Scientist: The target is a macro domain protein from Fusobacterium.

Target sequence: MIKYISNKNIFNSKCEFLINPVNCIGVMGKGLALQFKNLFPNNFLKYRQHCLEGNLSIGKLLITSENNRKIINFPTKEDWRNPSKLEYIILGLEKLETAINRFNIKSIAFPKIGAGLGGLEWNLVLEEIKKFHQRINQNVIIEIYI

Starting minibinder: MYRLKDPEAADLLDYKGLDVMVVQYKDKKGNIHVQVFLYKDGKKNVVRFIAKNAREKKRIVKAIMDKYA

Folding the sequences together gives this model.
Amino acid sequence: MIKYISNKNIFNSKCEFLINPVNCIGVMGKGLALQFKNLFPNNFLKYRQHCLEGNLSIGKLLITSENNRKIINFPTKEDWRNPSKLEYIILGLEKLETAINRFNIKSIAFPKIGAGLGGLEWNLVLEEIKKFHQRINQNVIIEIYI
Amino acid sequence: MYRLKDPEAADLLDYKGLDVMVVQYKDKKGNIHVQVFLYKDGKKNVVRFIAKNAREKKRIVKAIMDKYA
């Protein structure tokens, strides 16, 4: 089931996992990324270390636990200065499908990944999220914060 | 089915055709307990070890991935 949530704070979601859209350079400098850094500083340190070592790239995921939340660092850009590409979203969603199946994940909260600063048309990204949702267990709850 | 219980980190990646998940937890002494899940051609392998630090963990994980690739 996909739930669309408007005018609310993703950090108040009751989902098991929160998606943090990230670049592969190791910067959480603005907007939602800065909020993740401020609320989850240890997640940021782990994410930055992975980026500096070349261990986080498009199509990989890094999951951490902090403050009773689980965070999925989901690369949507290679570099924060460059636009996102729909292919990056597709590859990340494929890995997320694997994670859901293998870790029996029950609920995930998404921001508007790839849109805004990413430069992608949200309707295109949303269609990929809907296709992804069709491929996973239908009992998994997907919240999308718009 | 494996469920994550507050991992220090879980990495999901592809390595030379292997689908790899590396899950780690720290104990009170600072040792790192690691589970490496490796999937290839419908086969699942799980390797468990304890590392004293991140450098040792990284070296052993790479050796495991090389063995199963």

The structures and binding changes here all come from computational prediction, not measurement.

The binder's loop residue Arg3 forms a salt bridge with target Glu16 and hydrogen-bonds to the backbone of target Asn104. Methionine in place of Arg3: keep or toss?

Colleague: Toss; predicted binding worsens sharply. No reliable bound arrangement emerges, perhaps because methionine cannot reproduce either polar link.

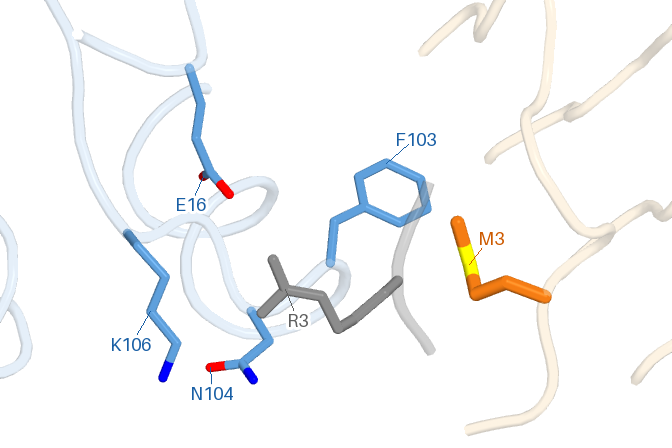
Methionine (orange) in place of Arg3 (gray), overlaid on the earlier pose, with target Glu16, Phe103, Asn104 and Lys106 (blue). Here and below, any dashes link polar atoms that lie close in one sampled model; some don't hold up in repeat predictions, and the text doesn't count them.

Scientist: In the same binder loop, Asp6 pairs with target Lys70. Is binding lower or higher with threonine in place of Asp6?

Colleague: Much lower, as predicted, so the starting design remains our template. The docking becomes uncertain, possibly because this spot favors an acidic side chain.

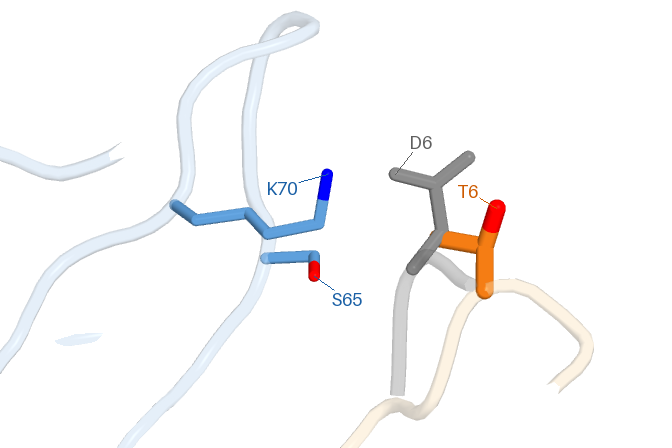
Threonine in place of Asp6, overlaid on the earlier pose, with target Ser65 and Lys70.

Scientist: The binder's Leu4, also in that loop, nestles against target Phe17, Ile63 and Phe103. Would tyrosine in place of Leu4 hurt?

Colleague: Yes, it's predicted to hurt badly, and we drop it. The binder finds no convincing placement. A rigid ring may fit this hydrophobic patch poorly.

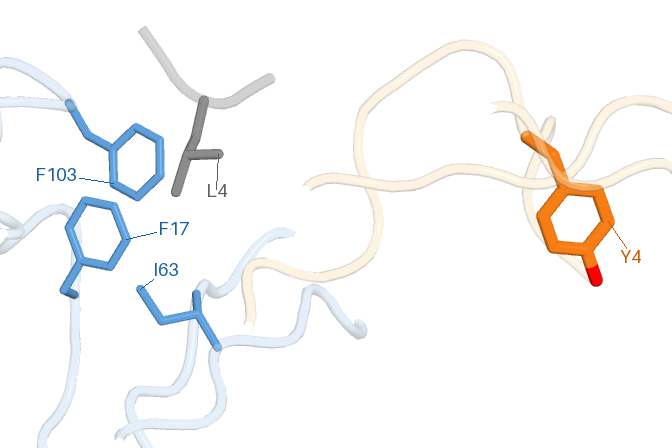
Tyrosine in place of Leu4, overlaid on the earlier pose, with target Phe17, Ile63 and Phe103.

Scientist: Leu12, in the binder's first strand, pairs backbones with target Leu61 and touches target Leu61, Ile63, Lys95, Ala99 and Phe103. What is the impact of isoleucine in its place?

Colleague: Positive for binding, most likely, and this becomes the template. Ile12 retains everything but the Ala99 contact. The contacts don't explain the gain, but a beta-branched side chain may steady the strand.

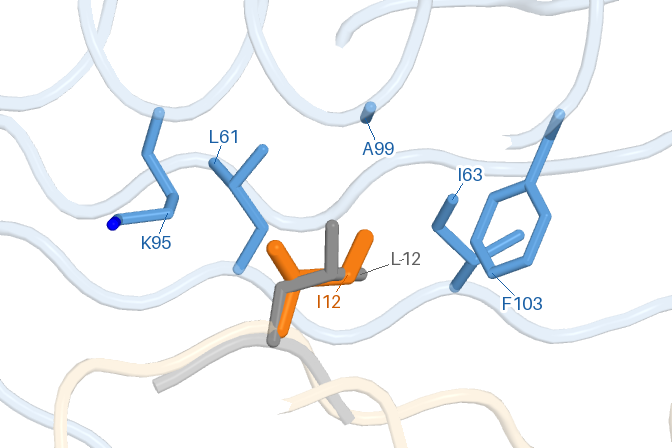
Isoleucine in place of Leu12, with target Leu61, Ile63, Lys95, Ala99 and Phe103.

Scientist: Asp19, in the binder's second strand, forms salt bridges with Lys95 and Arg102 on a target helix. Characterise the outcome of asparagine in its place.

Colleague: Severely impaired binding is predicted, so Asp19 stays. The complex is too uncertain to read. Asparagine removes the charge, but that alone need not be the cause.

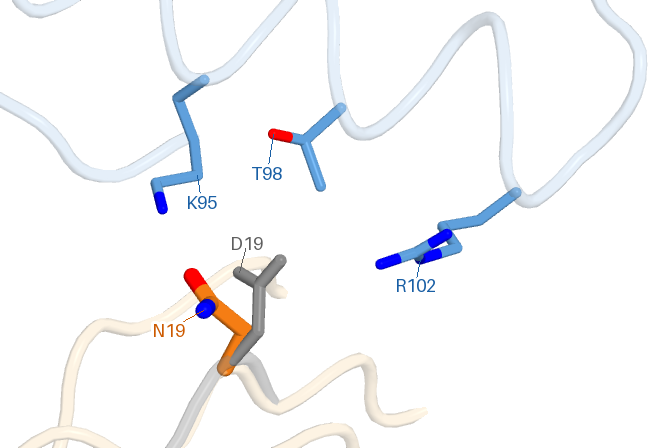
Asparagine in place of Asp19, overlaid on the earlier pose, with target Lys95, Thr98 and Arg102.

Scientist: Back to the binder's Leu4, against target Phe17, Ile63 and Phe103. Phenylalanine in its place: keep or toss?

Colleague: Toss; modelled binding falls steeply. The ring retains those partners and reaches target Lys70, but binder Ile12 and Val23 lose target Phe103, and binder Met21 loses target Arg102. Its bulk probably disturbs the neighboring packing.

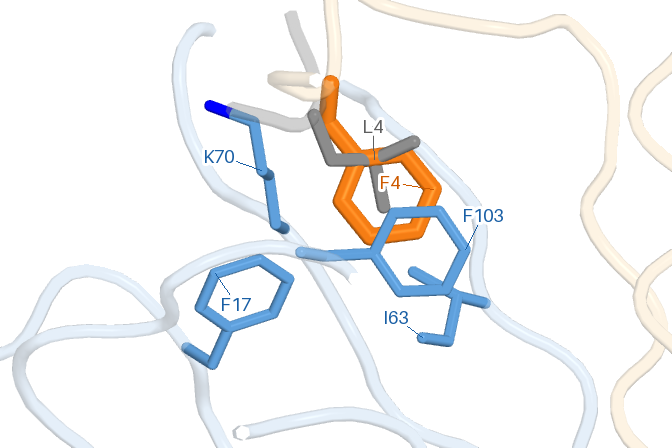
Phenylalanine in place of Leu4, with target Phe17, Ile63, Lys70 and Phe103.

Scientist: Binder Leu13 rests on target Lys60, and binder Tyr39, in the third strand, on target Arg102. Is binding lower or higher with proline in place of Leu13 and phenylalanine in place of Tyr39?

Colleague: Far lower, by prediction, and neither is retained. No dependable complex appears. Proline could distort the pairing strand, but the two effects can't be separated.

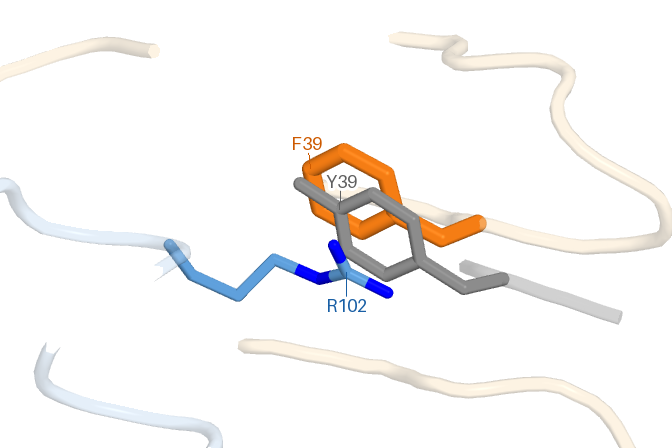
Phenylalanine in place of Tyr39, with target Arg102.

Scientist: Would isoleucine in place of the binder's Leu4, on that patch of target Phe17, Ile63 and Phe103, hurt binding?

Colleague: Yes, it's predicted to hurt greatly, so leucine stays. Of those partners, Ile4 holds only Phe103. With both aromatic replacements also faring poorly, leucine's shape seems to matter beyond its hydrophobicity.

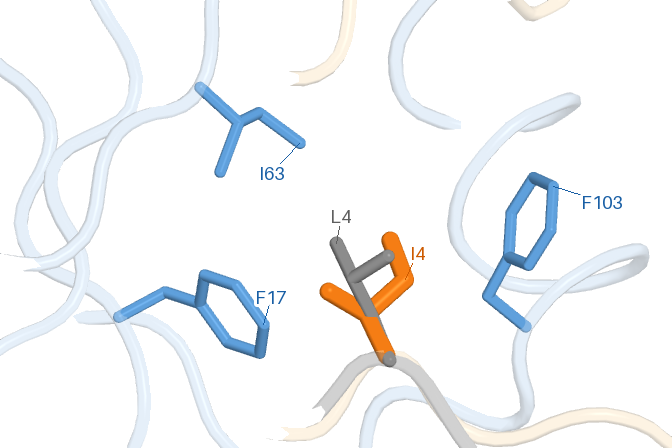
Isoleucine in place of Leu4, with target Phe17, Ile63 and Phe103.

Scientist: Ala10, in the binder's first strand, pairs backbones with target Ile63. How would you describe the impact of serine in its place?

Colleague: Strongly negative, most likely, and we retain alanine. The binder's position becomes unclear. Serine can make the same backbone bond, so perhaps its hydroxyl is poorly accommodated beside the paired strands.

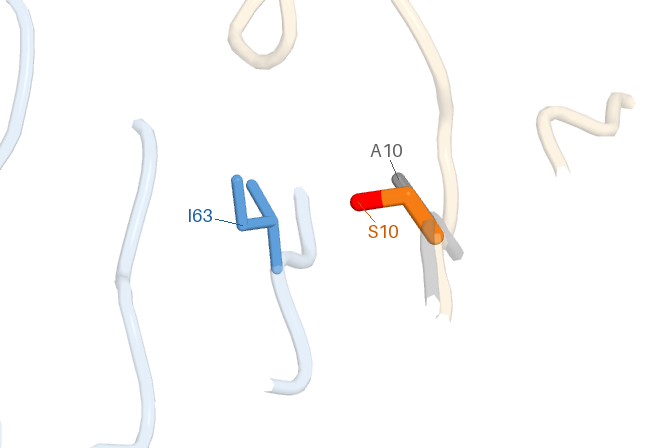
Serine in place of Ala10, overlaid on the earlier pose, with target Ile63.

Scientist: Binder Asp19 still bridges to target Lys95 and Arg102. Characterise the outcome of serine in its place.

Colleague: Essentially unchanged binding is predicted, and the template stands. Ser19 gives up the salt bridges and only grazes target Thr98, while binder Glu8 gains contact with target Lys46, and binder Ile12 with target Ala99. The charge seems dispensable, leaving asparagine's result unexplained.

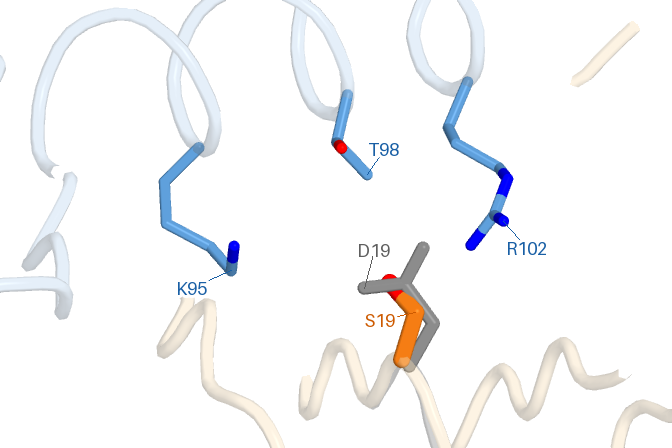
Serine in place of Asp19, with target Lys95, Thr98 and Arg102.

Scientist: Leu13, in the binder's first strand, lies against target Lys60. Phenylalanine in its place: keep or toss?

Colleague: Keep; predicted binding improves, giving a new template. Phe13 stays on Lys60, and binder Glu8 comes against target Lys46. A flat ring may cover the lysine's long side chain better.

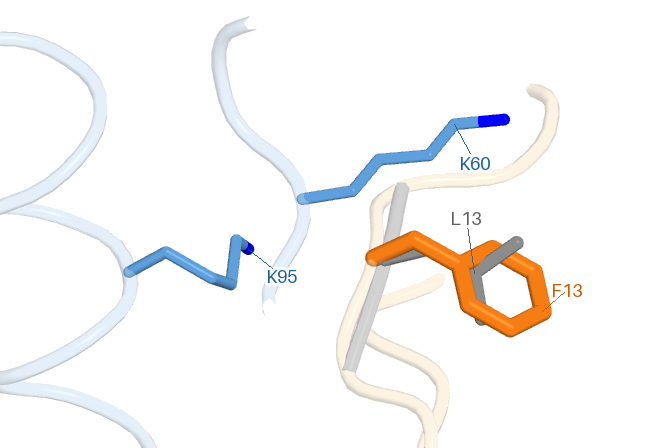
Phenylalanine in place of Leu13, with target Lys60 and Lys95.

Scientist: Binder Asp6 pairs with target Lys70, and binder Asp11, in the first strand, hydrogen-bonds to target His50. Is binding lower or higher with glutamate in place of Asp6 and leucine in place of Asp11?

Colleague: Higher, the prediction says, and both join the template. Those polar links disappear. Leu11 meets target Asn55 and Leu62, while Glu6 lies against target Ser65 and Glu66, despite the latter's like charge.

The binder's loop also shifts: Tyr2 pairs backbones with target Arg102, Leu4 trades target Phe17 for Thr64 and Ser65, and Arg3 loses its links. New hydrophobic contact or the resettled loop could explain the gain, but neither replacement can take sole credit.

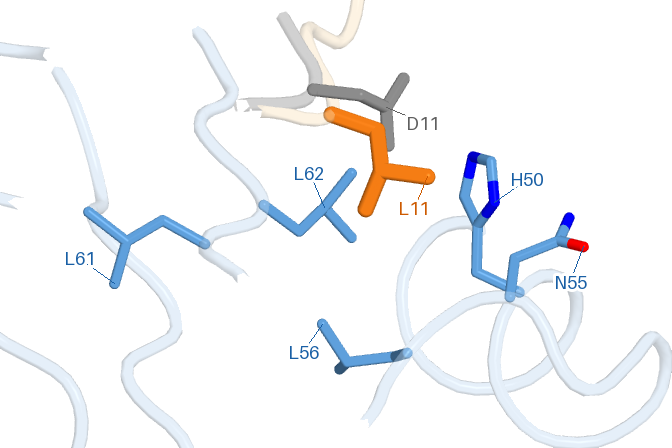
Leucine in place of Asp11, with target His50, Asn55, Leu56, Leu61 and Leu62.

Scientist: The binder's Glu6 now sits against target Ser65 and Glu66. Would asparagine in its place hurt?

Colleague: Yes, a large loss is predicted, so glutamate stays. Asn6 only brushes target Ser65 and Lys70, and binder Tyr2, Arg3 and Leu4 revert to their earlier contacts. Glutamate may hold the loop in its newer arrangement, and as with threonine, losing the acid seems costly.

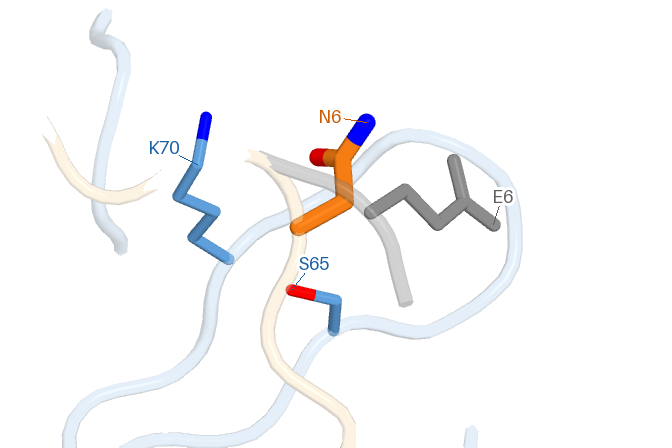
Asparagine in place of Glu6, with the old binder overlaid on the new pose, beside target Ser65 and Lys70.

Scientist: Binder Glu6 touches target Ser65 and Glu66, while Lys57, in the binder's helix, skims target His50, Glu53 and Asn55. What is the impact of leucine in place of Glu6 with tyrosine in place of Lys57?

Colleague: Negative, most likely, and we take neither. Leu6 holds Ser65 but not Glu66, and Tyr57 remains peripheral. Binder Leu4 loses Ser65, though binder Gln24 gains a hydrogen bond to His50. This fits a preference for acid at position 6, but either replacement could be responsible.

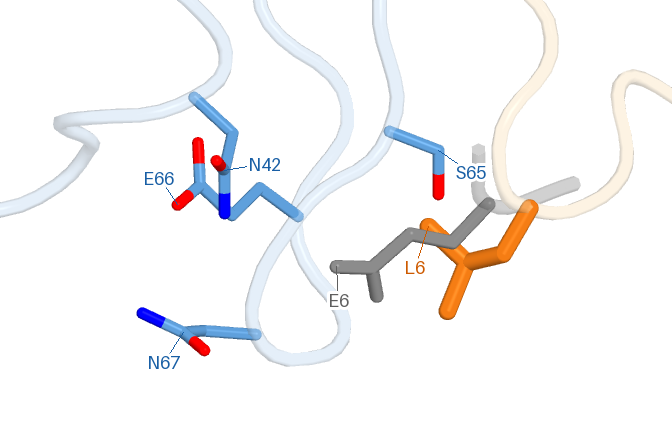
Leucine in place of Glu6, with target Asn42, Ser65, Glu66 and Asn67.

Scientist: The binder's Tyr39 leans on target Arg102. Characterise the outcome of glutamate in its place.

Colleague: Predicted binding is about the same, so tyrosine stays. Glu39 hardly reaches Arg102, and binder Asp19 exchanges its salt bridge to that arginine for a hydrogen bond through its backbone. The ring apparently contributes little.

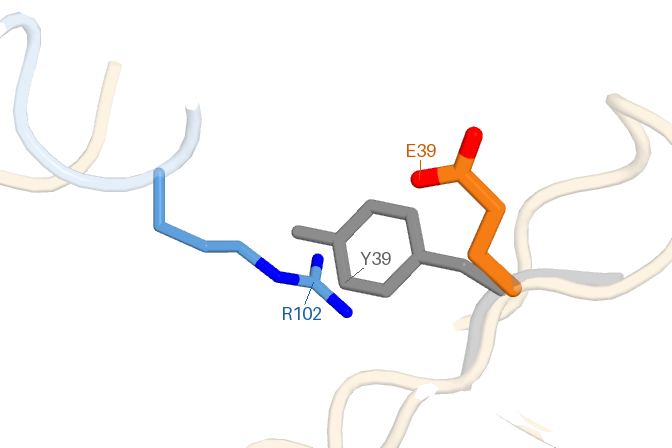
Glutamate in place of Tyr39, with target Arg102.

Scientist: Binder loop residue Glu8 lightly touches target Lys46, Ile63, Thr64 and Ser65, and binder Tyr39 rests on target Arg102. Arginine in place of both: keep or toss?

Colleague: Either; predicted binding hardly moves, so the template carries on without them. Arg8 stays at the fringe. Arg39 hydrogen-bonds to target Asn101 but lies against the like-charged Arg102. These effects may cancel, or both positions may simply be tolerant.

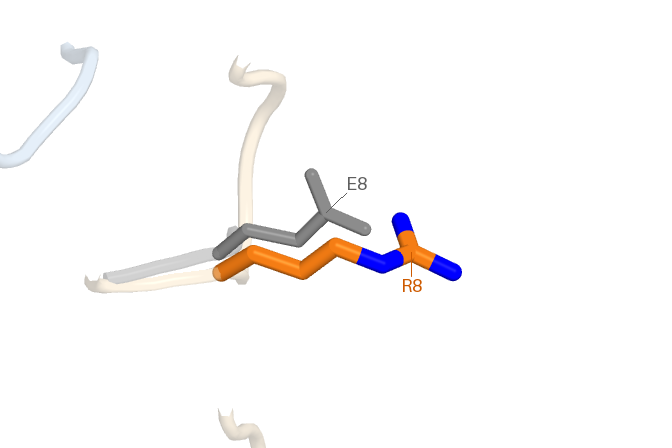
Arginine in place of Glu8, with no target residue close enough to be drawn.

Scientist: The backbone of the binder's loop residue Pro7 hydrogen-bonds to target Lys46. Is binding lower or higher with histidine in its place?

Colleague: Neither; the prediction is essentially the same, and proline stays. His7 only grazes Lys46, but the backbone of binder Glu6 takes over the bond, which may compensate.

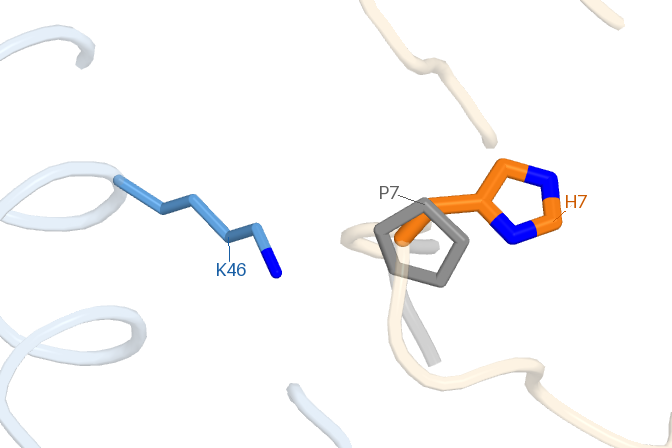
Histidine in place of Pro7, with target Lys46.

Scientist: The binder's loop residue Lys5 makes glancing contact with target Ser65. Would glutamate in its place hurt?

Colleague: No, likely no real effect, and the template is unchanged. Glu5 touches Ser65 just as lightly, probably too little for the charge to matter.

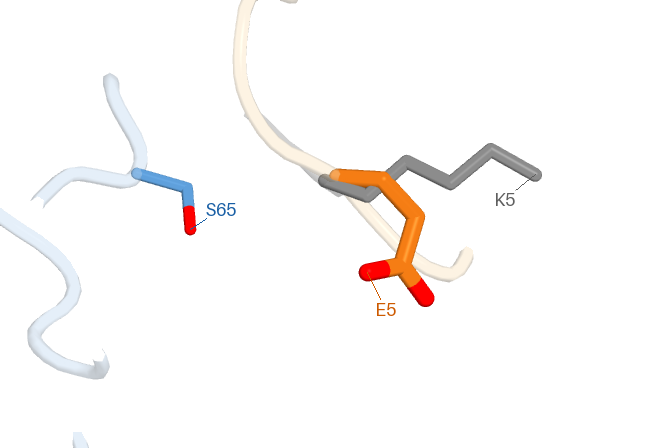
Glutamate in place of Lys5, with target Ser65.

Scientist: Which design is best overall?

Colleague: The one carrying Glu6, Leu11, Ile12 and Phe13. It is predicted to bind far better than the start, with a confidently modelled interface.

Final sequence: MYRLKEPEAALIFDYKGLDVMVVQYKDKKGNIHVQVFLYKDGKKNVVRFIAKNAREKKRIVKAIMDKYA

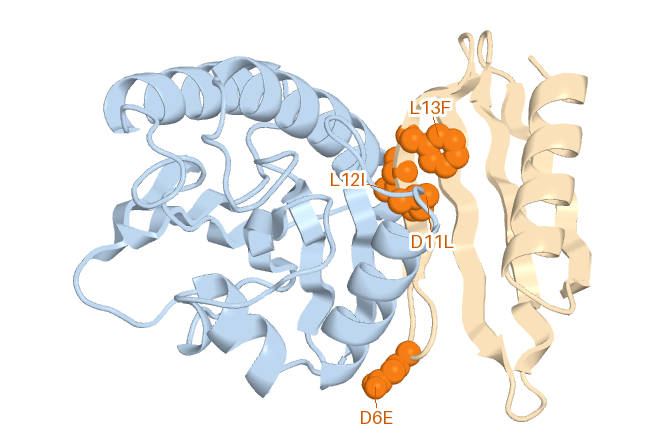
The final complex, with the target pale blue, the binder pale orange and side chains that differ from the start as orange spheres.

Scientist: So what does this target want from a binder?

Colleague: The predictions favor a hydrophobic strand whose backbone pairs with target Leu61 and Ile63. On the binder, that means alanine at 10, leucine at 11 against target Leu62, isoleucine at 12 against target Lys95, Ala99 and Phe103, and phenylalanine at 13 over target Lys60. In the preceding loop, they favor leucine at 4, against target Ile63 and Phe103, and an acid at 6, with glutamate supported alongside Leu11.

Binder Asp14 and Asp19 meet the target's basic helix face, although serine also serves at 19. Binder positions 5, 7, 8 and 39 look tolerant.

The predictions argue against aromatic rings or isoleucine at 4, neutral residues at 6, serine at 10 and asparagine at 19. Methionine at 3 is costly in the starting design, and proline within the pairing strand remains suspect.